Scientist: What surface does this 89-residue minibinder cover on its target, a glyoxalase/bleomycin resistance protein/dioxygenase from Candidatus Shapirobacteria?

The target sequence is: MILLKIYTDSPKKTIDFYQKVFGWEINKWHGPGDTWLIKDKTSYLGALTKPDTQTKNYSDLNFSSTIVVDNYDLVLKKIISSGGHETSPKNEIPGVGIIGKFVDSQGTIFGLVQSA

The starting binder is: SEEEDEEDVEYLADPVFAHIQAKGGENVSAEEIAKIIINAGKYFRFSLKLIRRLIRKVLKVMKENGLLSEKKLKKLEKELEKMVKELEQ

Backbone model:
């Protein structure tokens, strides 16, 4: 099961962002293509890929993903200090938690939820 | 507009799905899943049309991630139909 898919033209910079913000292990896959596997502790979360230059409509390849966090405000600080930014104000939704939308240092949109 | 409606649904659908997964994924009851979806849509003051679109989007993502057996899907759809009907009242 692949839960998270990140497409980037700048894998080194993108990897640096997610490692700094979330502390994930992001290691090169030795199969074909430019793919890295994303791991948090013992769990594989997904993959990061530099798409083929013949791939059109990169925005269609990026699935918007929401990452579950324990502390929204702490992660927000790490996002900003790592070159990302907020694209929506945080909202508290009863029965779901605190949610918000962000852009990483390379322009990819993602979300956070501090689950209630 | 149709573009604003789709943006609103997409804004809420992913965090709702992520929350369901954090709560236990396939082990979350159909009734609780239905409440999470409907109450999130109500809190954002979605019209009935947008609530139906939110339901469709969340169920699609849950199916794609293997969270819904055939039995659980039927029960969830029944719970959702009941709650949508109550909103029409």
């Amino acid at each position: 099961m692949i839960l998270l898919k990140i497409y980037t033209d700048s894998p080194k910079k993108t990897i640096d962002f997610y490692q700094k913000v979330f502390g994930w292990e992001i290691n090169k896959w030795h199969g074909p293509g430019d793919t890295w596997l994303i791991k948090d502790k013992t769990s594989y979360l997904g993959a990061l890929t530099k798409p083929d230059t013949q791939t059109k409509n990169y925005s269609d390849l990026n699935f918007s993903s929401t990452i579950v966090v324990d502390n929204y405000d702490l992660v927000l600080k790490k996002i900003i200090s790592s070159g990302g930014h907020e694209t929506s104000p945080k909202n508290e939704i009863p029965g779901v938690g605190i949610i918000g939308k962000f852009v990483d240092s390379q322009g990819t949109i993602f979300g956070l939820v501090q689950s209630a | 507009s149709e573009e604003e409606d789709e943006e609103d649904v997409e804004y809420l659908a992913d965090p709702v799905f992520a929350h369901i997964q954090a709560k236990g994924g396939e082990n979350v009851s159909a009734e609780e899943i239905a409440k999470i979806i409907i109450n999130a849509g109500k809190y954002f003051r979605f019209s009935l049309k947008l609530i139906r679109r939110l339901i469709r989007k969340v169920l699609k993502v849950m199916k794609e991630n293997g969270l819904l057996s055939e039995k659980k899907l039927k029960k969830l759809e029944k719970e959702l139909e009941k709650m949508v009907k109550e909103l029409e009242q």

Colleague: It covers largely hydrophobic strands and their adjoining loops. On binder helix 1, Y11 hydrogen-bonds to target N91 and rests against I99 and K101, while H19 hydrogen-bonds to target S115 and the G95 and V96 backbone. On helix 2, Y43 and F44 meet target I93. All structures and binding changes here are computed predictions, not measurements. Each variant is built on and compared with the incumbent, the best design so far.

Scientist: How does predicted binding shift, if at all, with P15N and Y43L?

Colleague: It shifts sharply downward. In the incumbent, P15 lies against target I99, and Y43 covers target I93 and P94 while hydrogen-bonding to the E92 backbone. The variant has no reliable pose, and either substitution could be responsible.

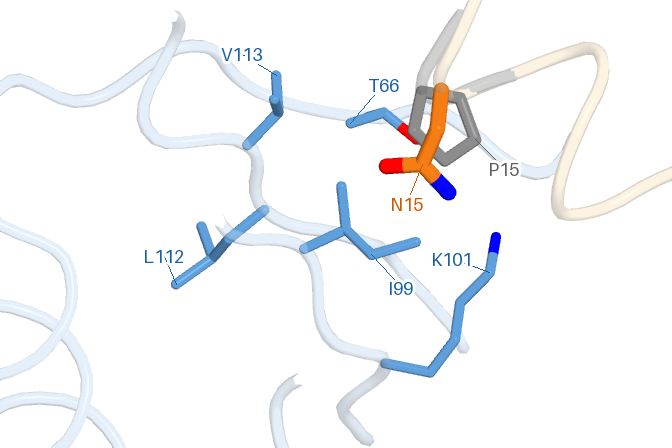
P15N is overlaid on the earlier pose near target T66, I99 and K101, with the old side chain gray, the new one orange and target residues blue. Each close-up shows one of several predicted models, with close polar atoms joined by dashes; a bond that most other predictions lack is treated as absent in the text.

Scientist: Does Y43I impair predicted binding?

Colleague: Yes, it does, and the binder's placement becomes uncertain. Isoleucine is hydrophobic, but it probably cannot match tyrosine's reach across target I93 and P94, and it has no hydroxyl to offer the E92 backbone.

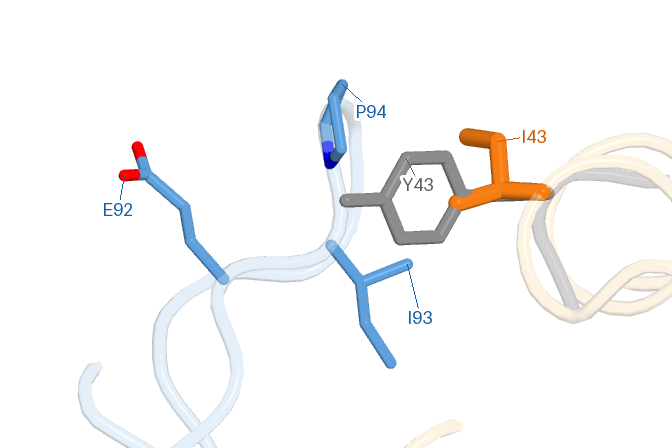
Y43I is shown with target E92, I93 and P94.

Scientist: Does A40L make the modelled association less stable?

Colleague: Yes, much less stable. A40, on helix 2, only grazes target I93 and V96. Leucine might seem able to fill that gap, but no dependable complex emerges, which suggests there is too little room.

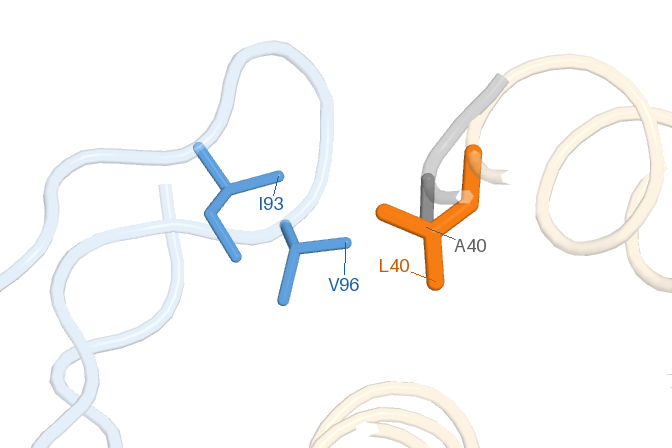
A40L is shown with target I93 and V96.

Scientist: Which way do L12F, V16A and N65D move expected binding?

Colleague: Far downward. Each original residue makes light contact: L12 with target I93 and I99, V16 with target V96, and N65, on helix 3, with the target's N-terminus. The variant cannot be placed with confidence, so the contacts do not identify a cause.

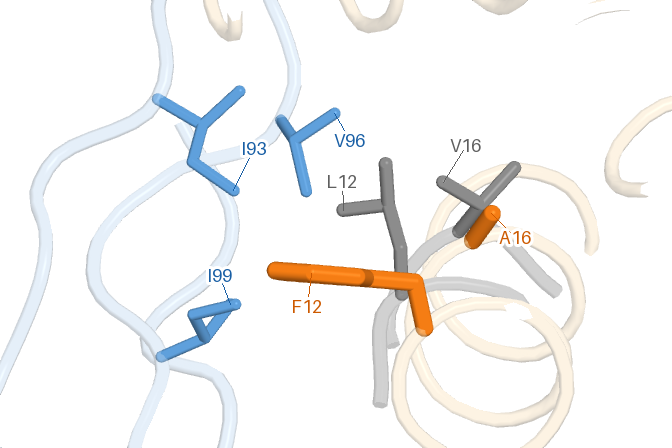
L12F and V16A are overlaid on the earlier pose beside target I93, V96 and I99.

Scientist: Is A22F predicted to impair binding?

Colleague: No, binding is left about intact, and the incumbent stays. Alanine on helix 1 sits against target V68. Phenylalanine keeps that contact and reaches target S115, so the site seems to accept a ring without rewarding it.

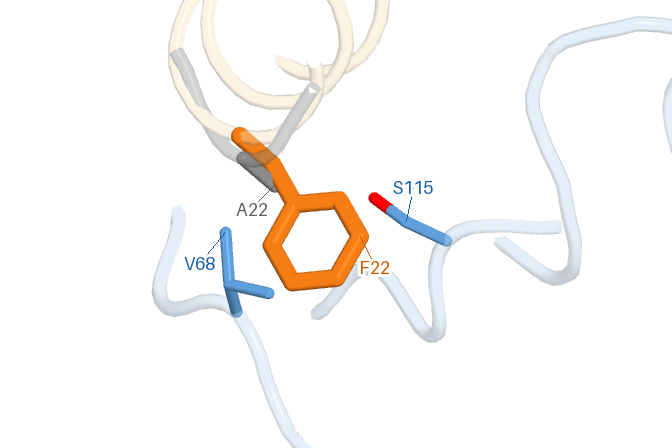
A22F is shown with target V68 and S115.

Scientist: Do Y11T and H19Y destabilize the modelled association?

Colleague: Yes, severely, leaving no trustworthy pose. Threonine removes the ring that lies on target I99 and K101, and tyrosine may be too long for histidine's place beside target G95, V96 and S115. Their effects cannot be separated.

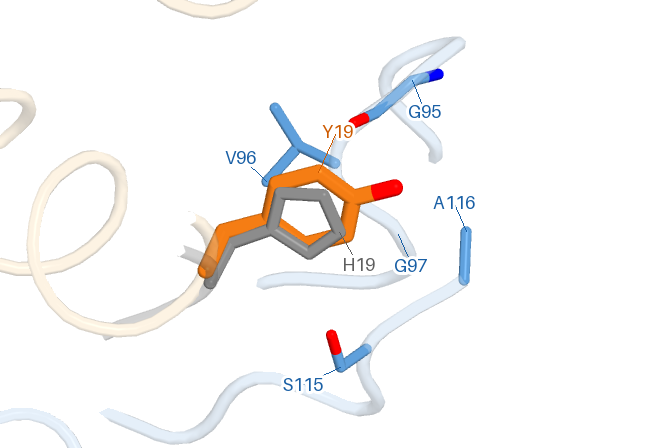
H19Y is overlaid on the earlier pose near target G95, V96 and S115.

Scientist: How does computed binding respond to H19Y, A22H and N65Q?

Colleague: It falls steeply. Larger side chains replace those facing target V96, V68 and the N-terminus, respectively, and their new contacts are uncertain. H19Y is shared with the previous variant, which casts suspicion on it without isolating it.

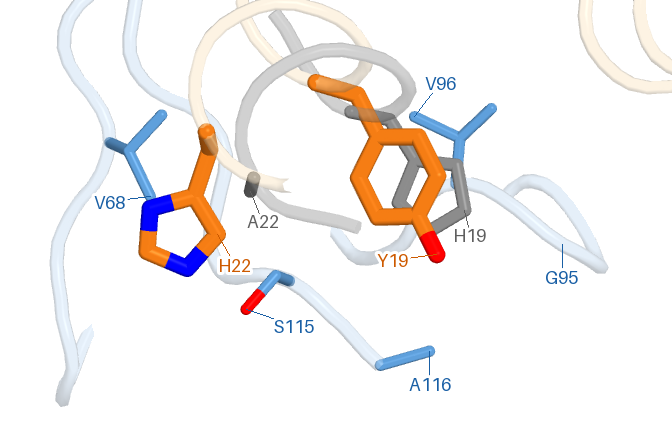
H19Y and A22H are shown with target V68, G95, V96 and S115.

Scientist: Do D14N and P15A impair predicted binding?

Colleague: No, they improve it, and this variant becomes the incumbent. D14 only brushes target F63 through T66 and K101, whereas N14 rests on F63 and hydrogen-bonds to its backbone. A15 keeps proline's contact with target I99. Binder Y11 trades its bond to target N91 for one to the G100 backbone, and binder F44 reaches target I99. Asparagine supplies a donor that aspartate lacks, and alanine may relax helix 1, so either could help.

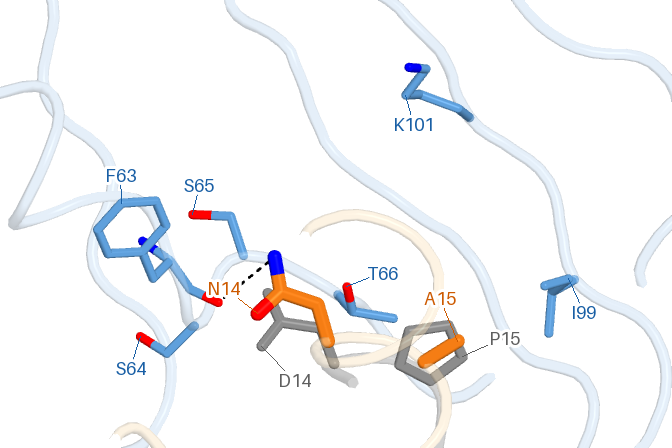
D14N and P15A are shown with target F63, T66, I99 and K101.

Scientist: Does H19L make the modelled association less stable?

Colleague: No, it becomes more stable, and L19 is carried forward. Histidine's hydrogen bonds give way to leucine packing against target V96, V113 and S115, and those valines plausibly prefer a nonpolar neighbour. Elsewhere, binder Q21 bonds to the target I2 backbone and binder I36 meets target V96, although binder N14 and Y43 lose their bonds to the target backbone.

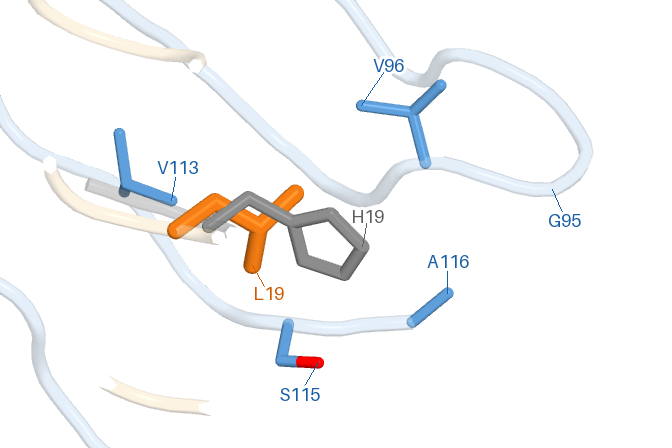
H19L is shown with target V96, V113 and S115.

Scientist: Is there any shift in expected binding with L12I and F44T?

Colleague: Essentially none, so neither is kept. Position 12 skims target I99 either way. Threonine retains F44's contact with target N91 but loses I99, while binder N39 gains a bond to the target P94 backbone. The gains and losses may cancel.

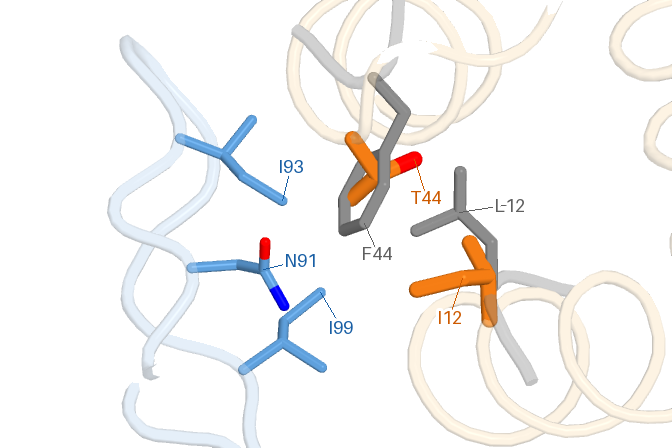
F44T and L12I are shown with target N91, I93 and I99.

Scientist: Are Y11A and A15M predicted to impair binding?

Colleague: Yes, greatly, and no convincing pose remains. Alanine removes the ring lying along target I99, G100 and K101, while methionine may crowd the spot where A15 meets I99. Either could explain the drop.

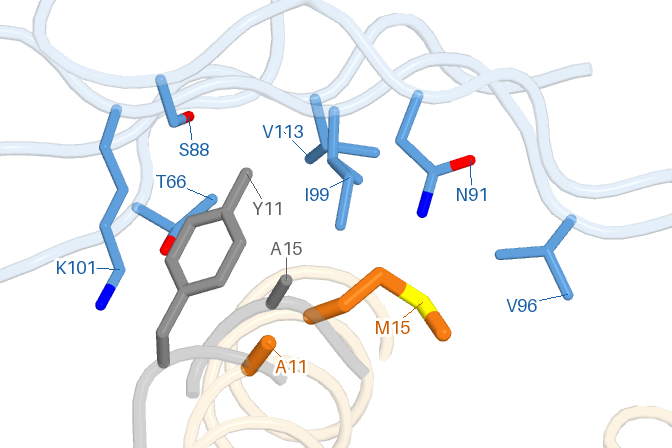
Y11A and A15M are shown with target T66, I99 and K101.

Scientist: Is the modelled complex less stable with I36V and Y43M?

Colleague: Yes, far less, and its geometry is unresolved. In the incumbent, I36 touches target V96 and Y43 spans target N91, E92 and I93. A shorter valine and a flexible methionine in place of a flat ring could both loosen helix 2's hold.

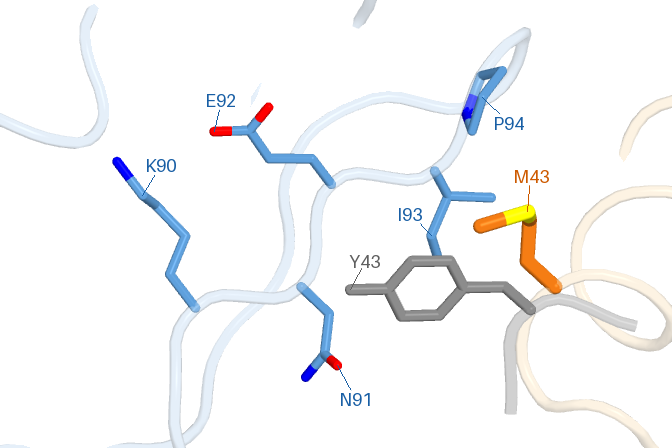
Y43M is shown with target N91, E92 and I93.

Scientist: How does predicted binding shift with Y11A and N14E?

Colleague: It drops a long way, with no credible placement. The ring against target I99 and K101 is gone again, and glutamate adds charge where N14 lightly meets target F63 and T66. Y11A is a recurring suspect, but it has company both times.

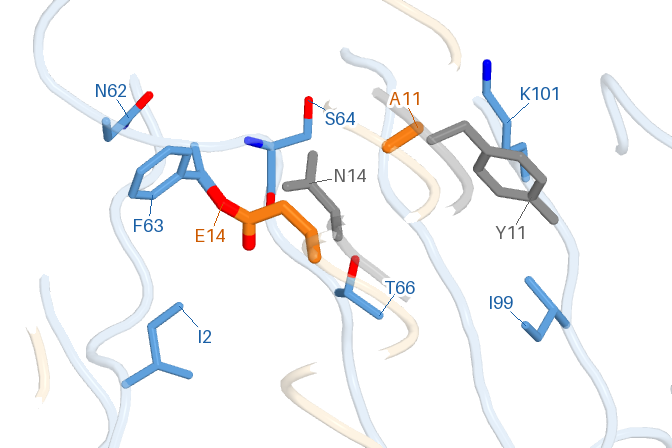
Y11A and N14E are shown with target F63, T66, I99 and K101.

Scientist: Do A13K and Q21K weaken computed binding?

Colleague: No, they strengthen it, and both join the incumbent. Position 13 on helix 1 has no persistent target contact before or after, and K21 loses glutamine's bond to the target I2 backbone. Binder L19 moves from target V96 to I99, and binder K23 meets target S115. These contacts do not clearly explain the gain.

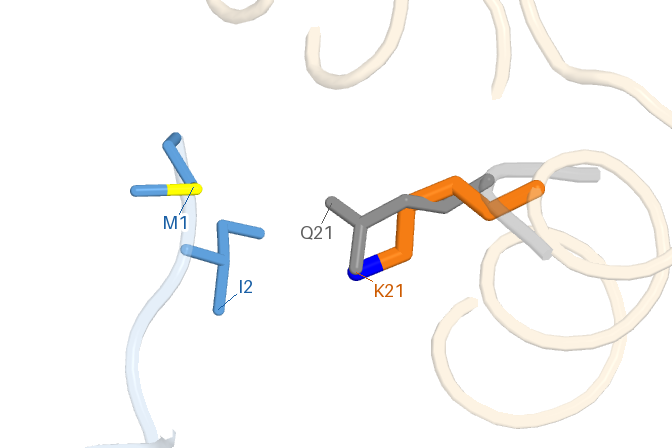
Q21K is shown with target M1 and I2.

Scientist: Does Y11D destabilize the predicted association?

Colleague: No, stability is about the same, and Y11 stays. Tyrosine lies on target I99 and K101 and bonds to the G100 and K101 backbone. Aspartate instead forms a salt bridge with target K101 and a hydrogen bond to S64. These polar contacts, which alanine cannot offer, apparently make up for the ring.

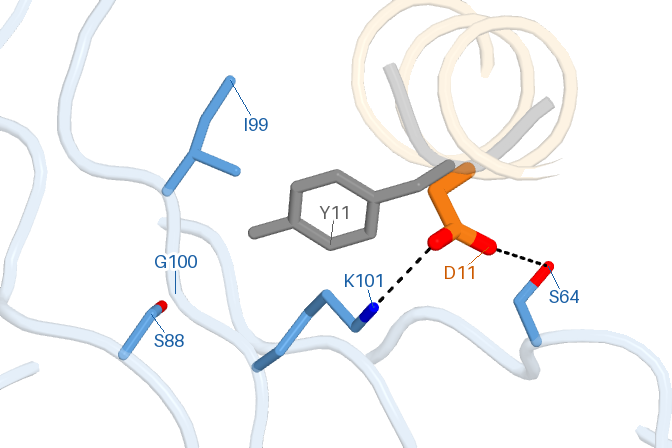
Y11D is shown with target S64, I99 and K101.

Scientist: Does expected binding move with N39E?

Colleague: Not appreciably, so N39 remains. This helix 2 asparagine only skirts target I93, P94 and V96, and glutamate stays just as loosely near I93 and V96. The added charge seems to find no partner.

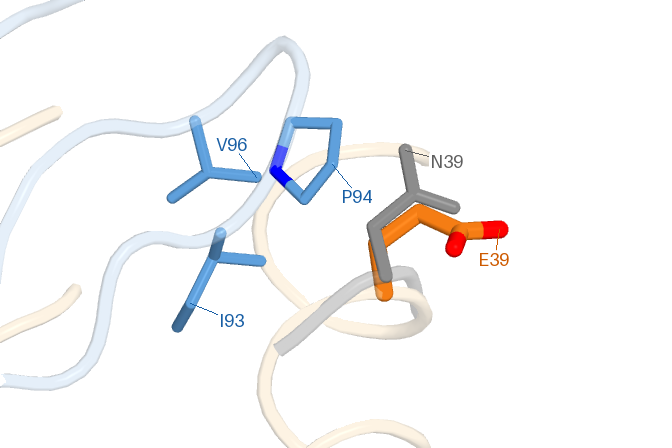
N39E is shown with target I93, P94 and V96.

Scientist: Do A22S, I36M and F46M impair modelled binding?

Colleague: No, they improve it, and all are kept. S22 still touches target V68, M36 still touches target V96, and binder loop position 46 has no steady contact either way. Binder K21 gains a hydrogen bond to the target I2 backbone, and binder K23 one to target S115. Binder L19 returns to target V96, while it and A15 leave target I99. A subtle reseating may be responsible, but no single substitution can take credit.

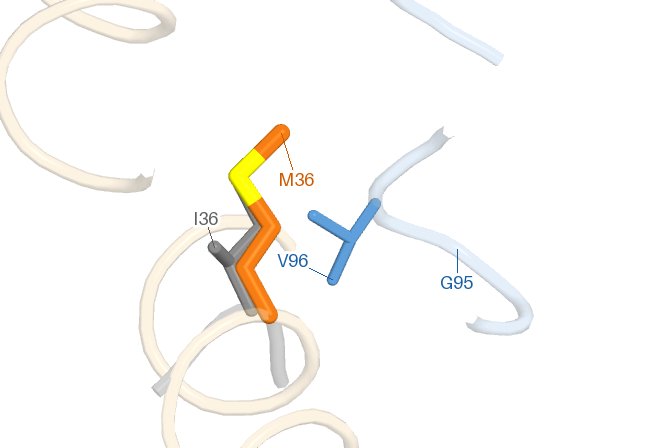
I36M is shown with target G95 and V96.

Scientist: Does Y43L make the predicted association less stable?

Colleague: Yes, much less stable. Leucine still touches target N91 and I93, but loses tyrosine's hydrogen bond to N91 and its contact with E92. Here the substitution stands alone, suggesting that hydrophobic bulk is not enough at this position.

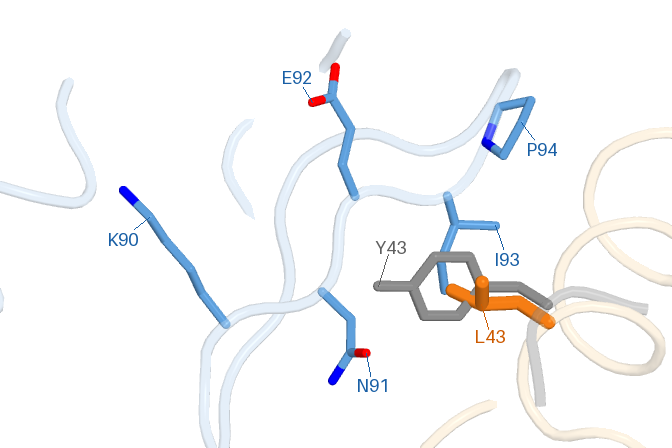
Y43L is shown with target N91, E92 and I93.

Scientist: Which design comes out best overall?

Colleague: The one carrying A13K, D14N, P15A, H19L, Q21K, A22S, I36M and F46M. It is predicted to bind far better than the start, with a confidently modelled interface.

Its sequence is: SEEEDEEDVEYLKNAVFALIKSKGGENVSAEEIAKMIINAGKYFRMSLKLIRRLIRKVLKVMKENGLLSEKKLKKLEKELEKMVKELEQ

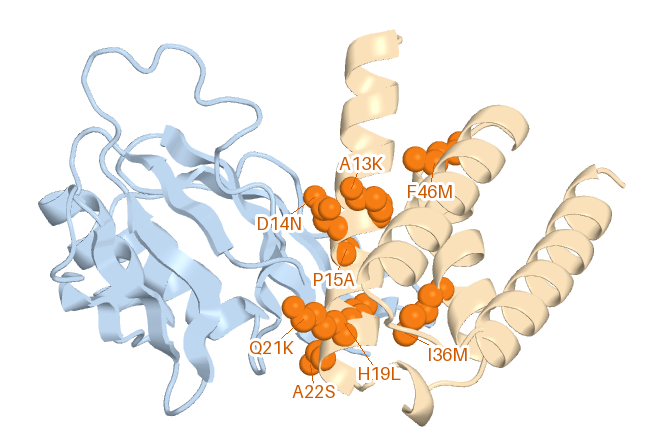
The final complex is shown with the target pale blue, the binder pale orange and side chains that differ from the start as orange spheres.

Scientist: So what does this target want from a binder?

Colleague: The predictions favor tyrosine at binder position 43, offering a ring and hydroxyl to target N91 through I93, and leucine at 19, against target V96 and V113. Binder position 11 can engage target K101 with either tyrosine or aspartate. In support, binder M36 covers target V96 and binder F44 meets target N91 and I99, while binder N14, K21, K23, N39 and N65 supply hydrogen bonds, mostly to the target backbone. Binder position 22, over target V68, tolerates different sizes.

The predictions argue against leucine or isoleucine at binder position 43 and against leucine at 40, where small alanine fares much better. Alanine or threonine at 11 and tyrosine at 19 also look risky, although that evidence comes only from combined substitutions.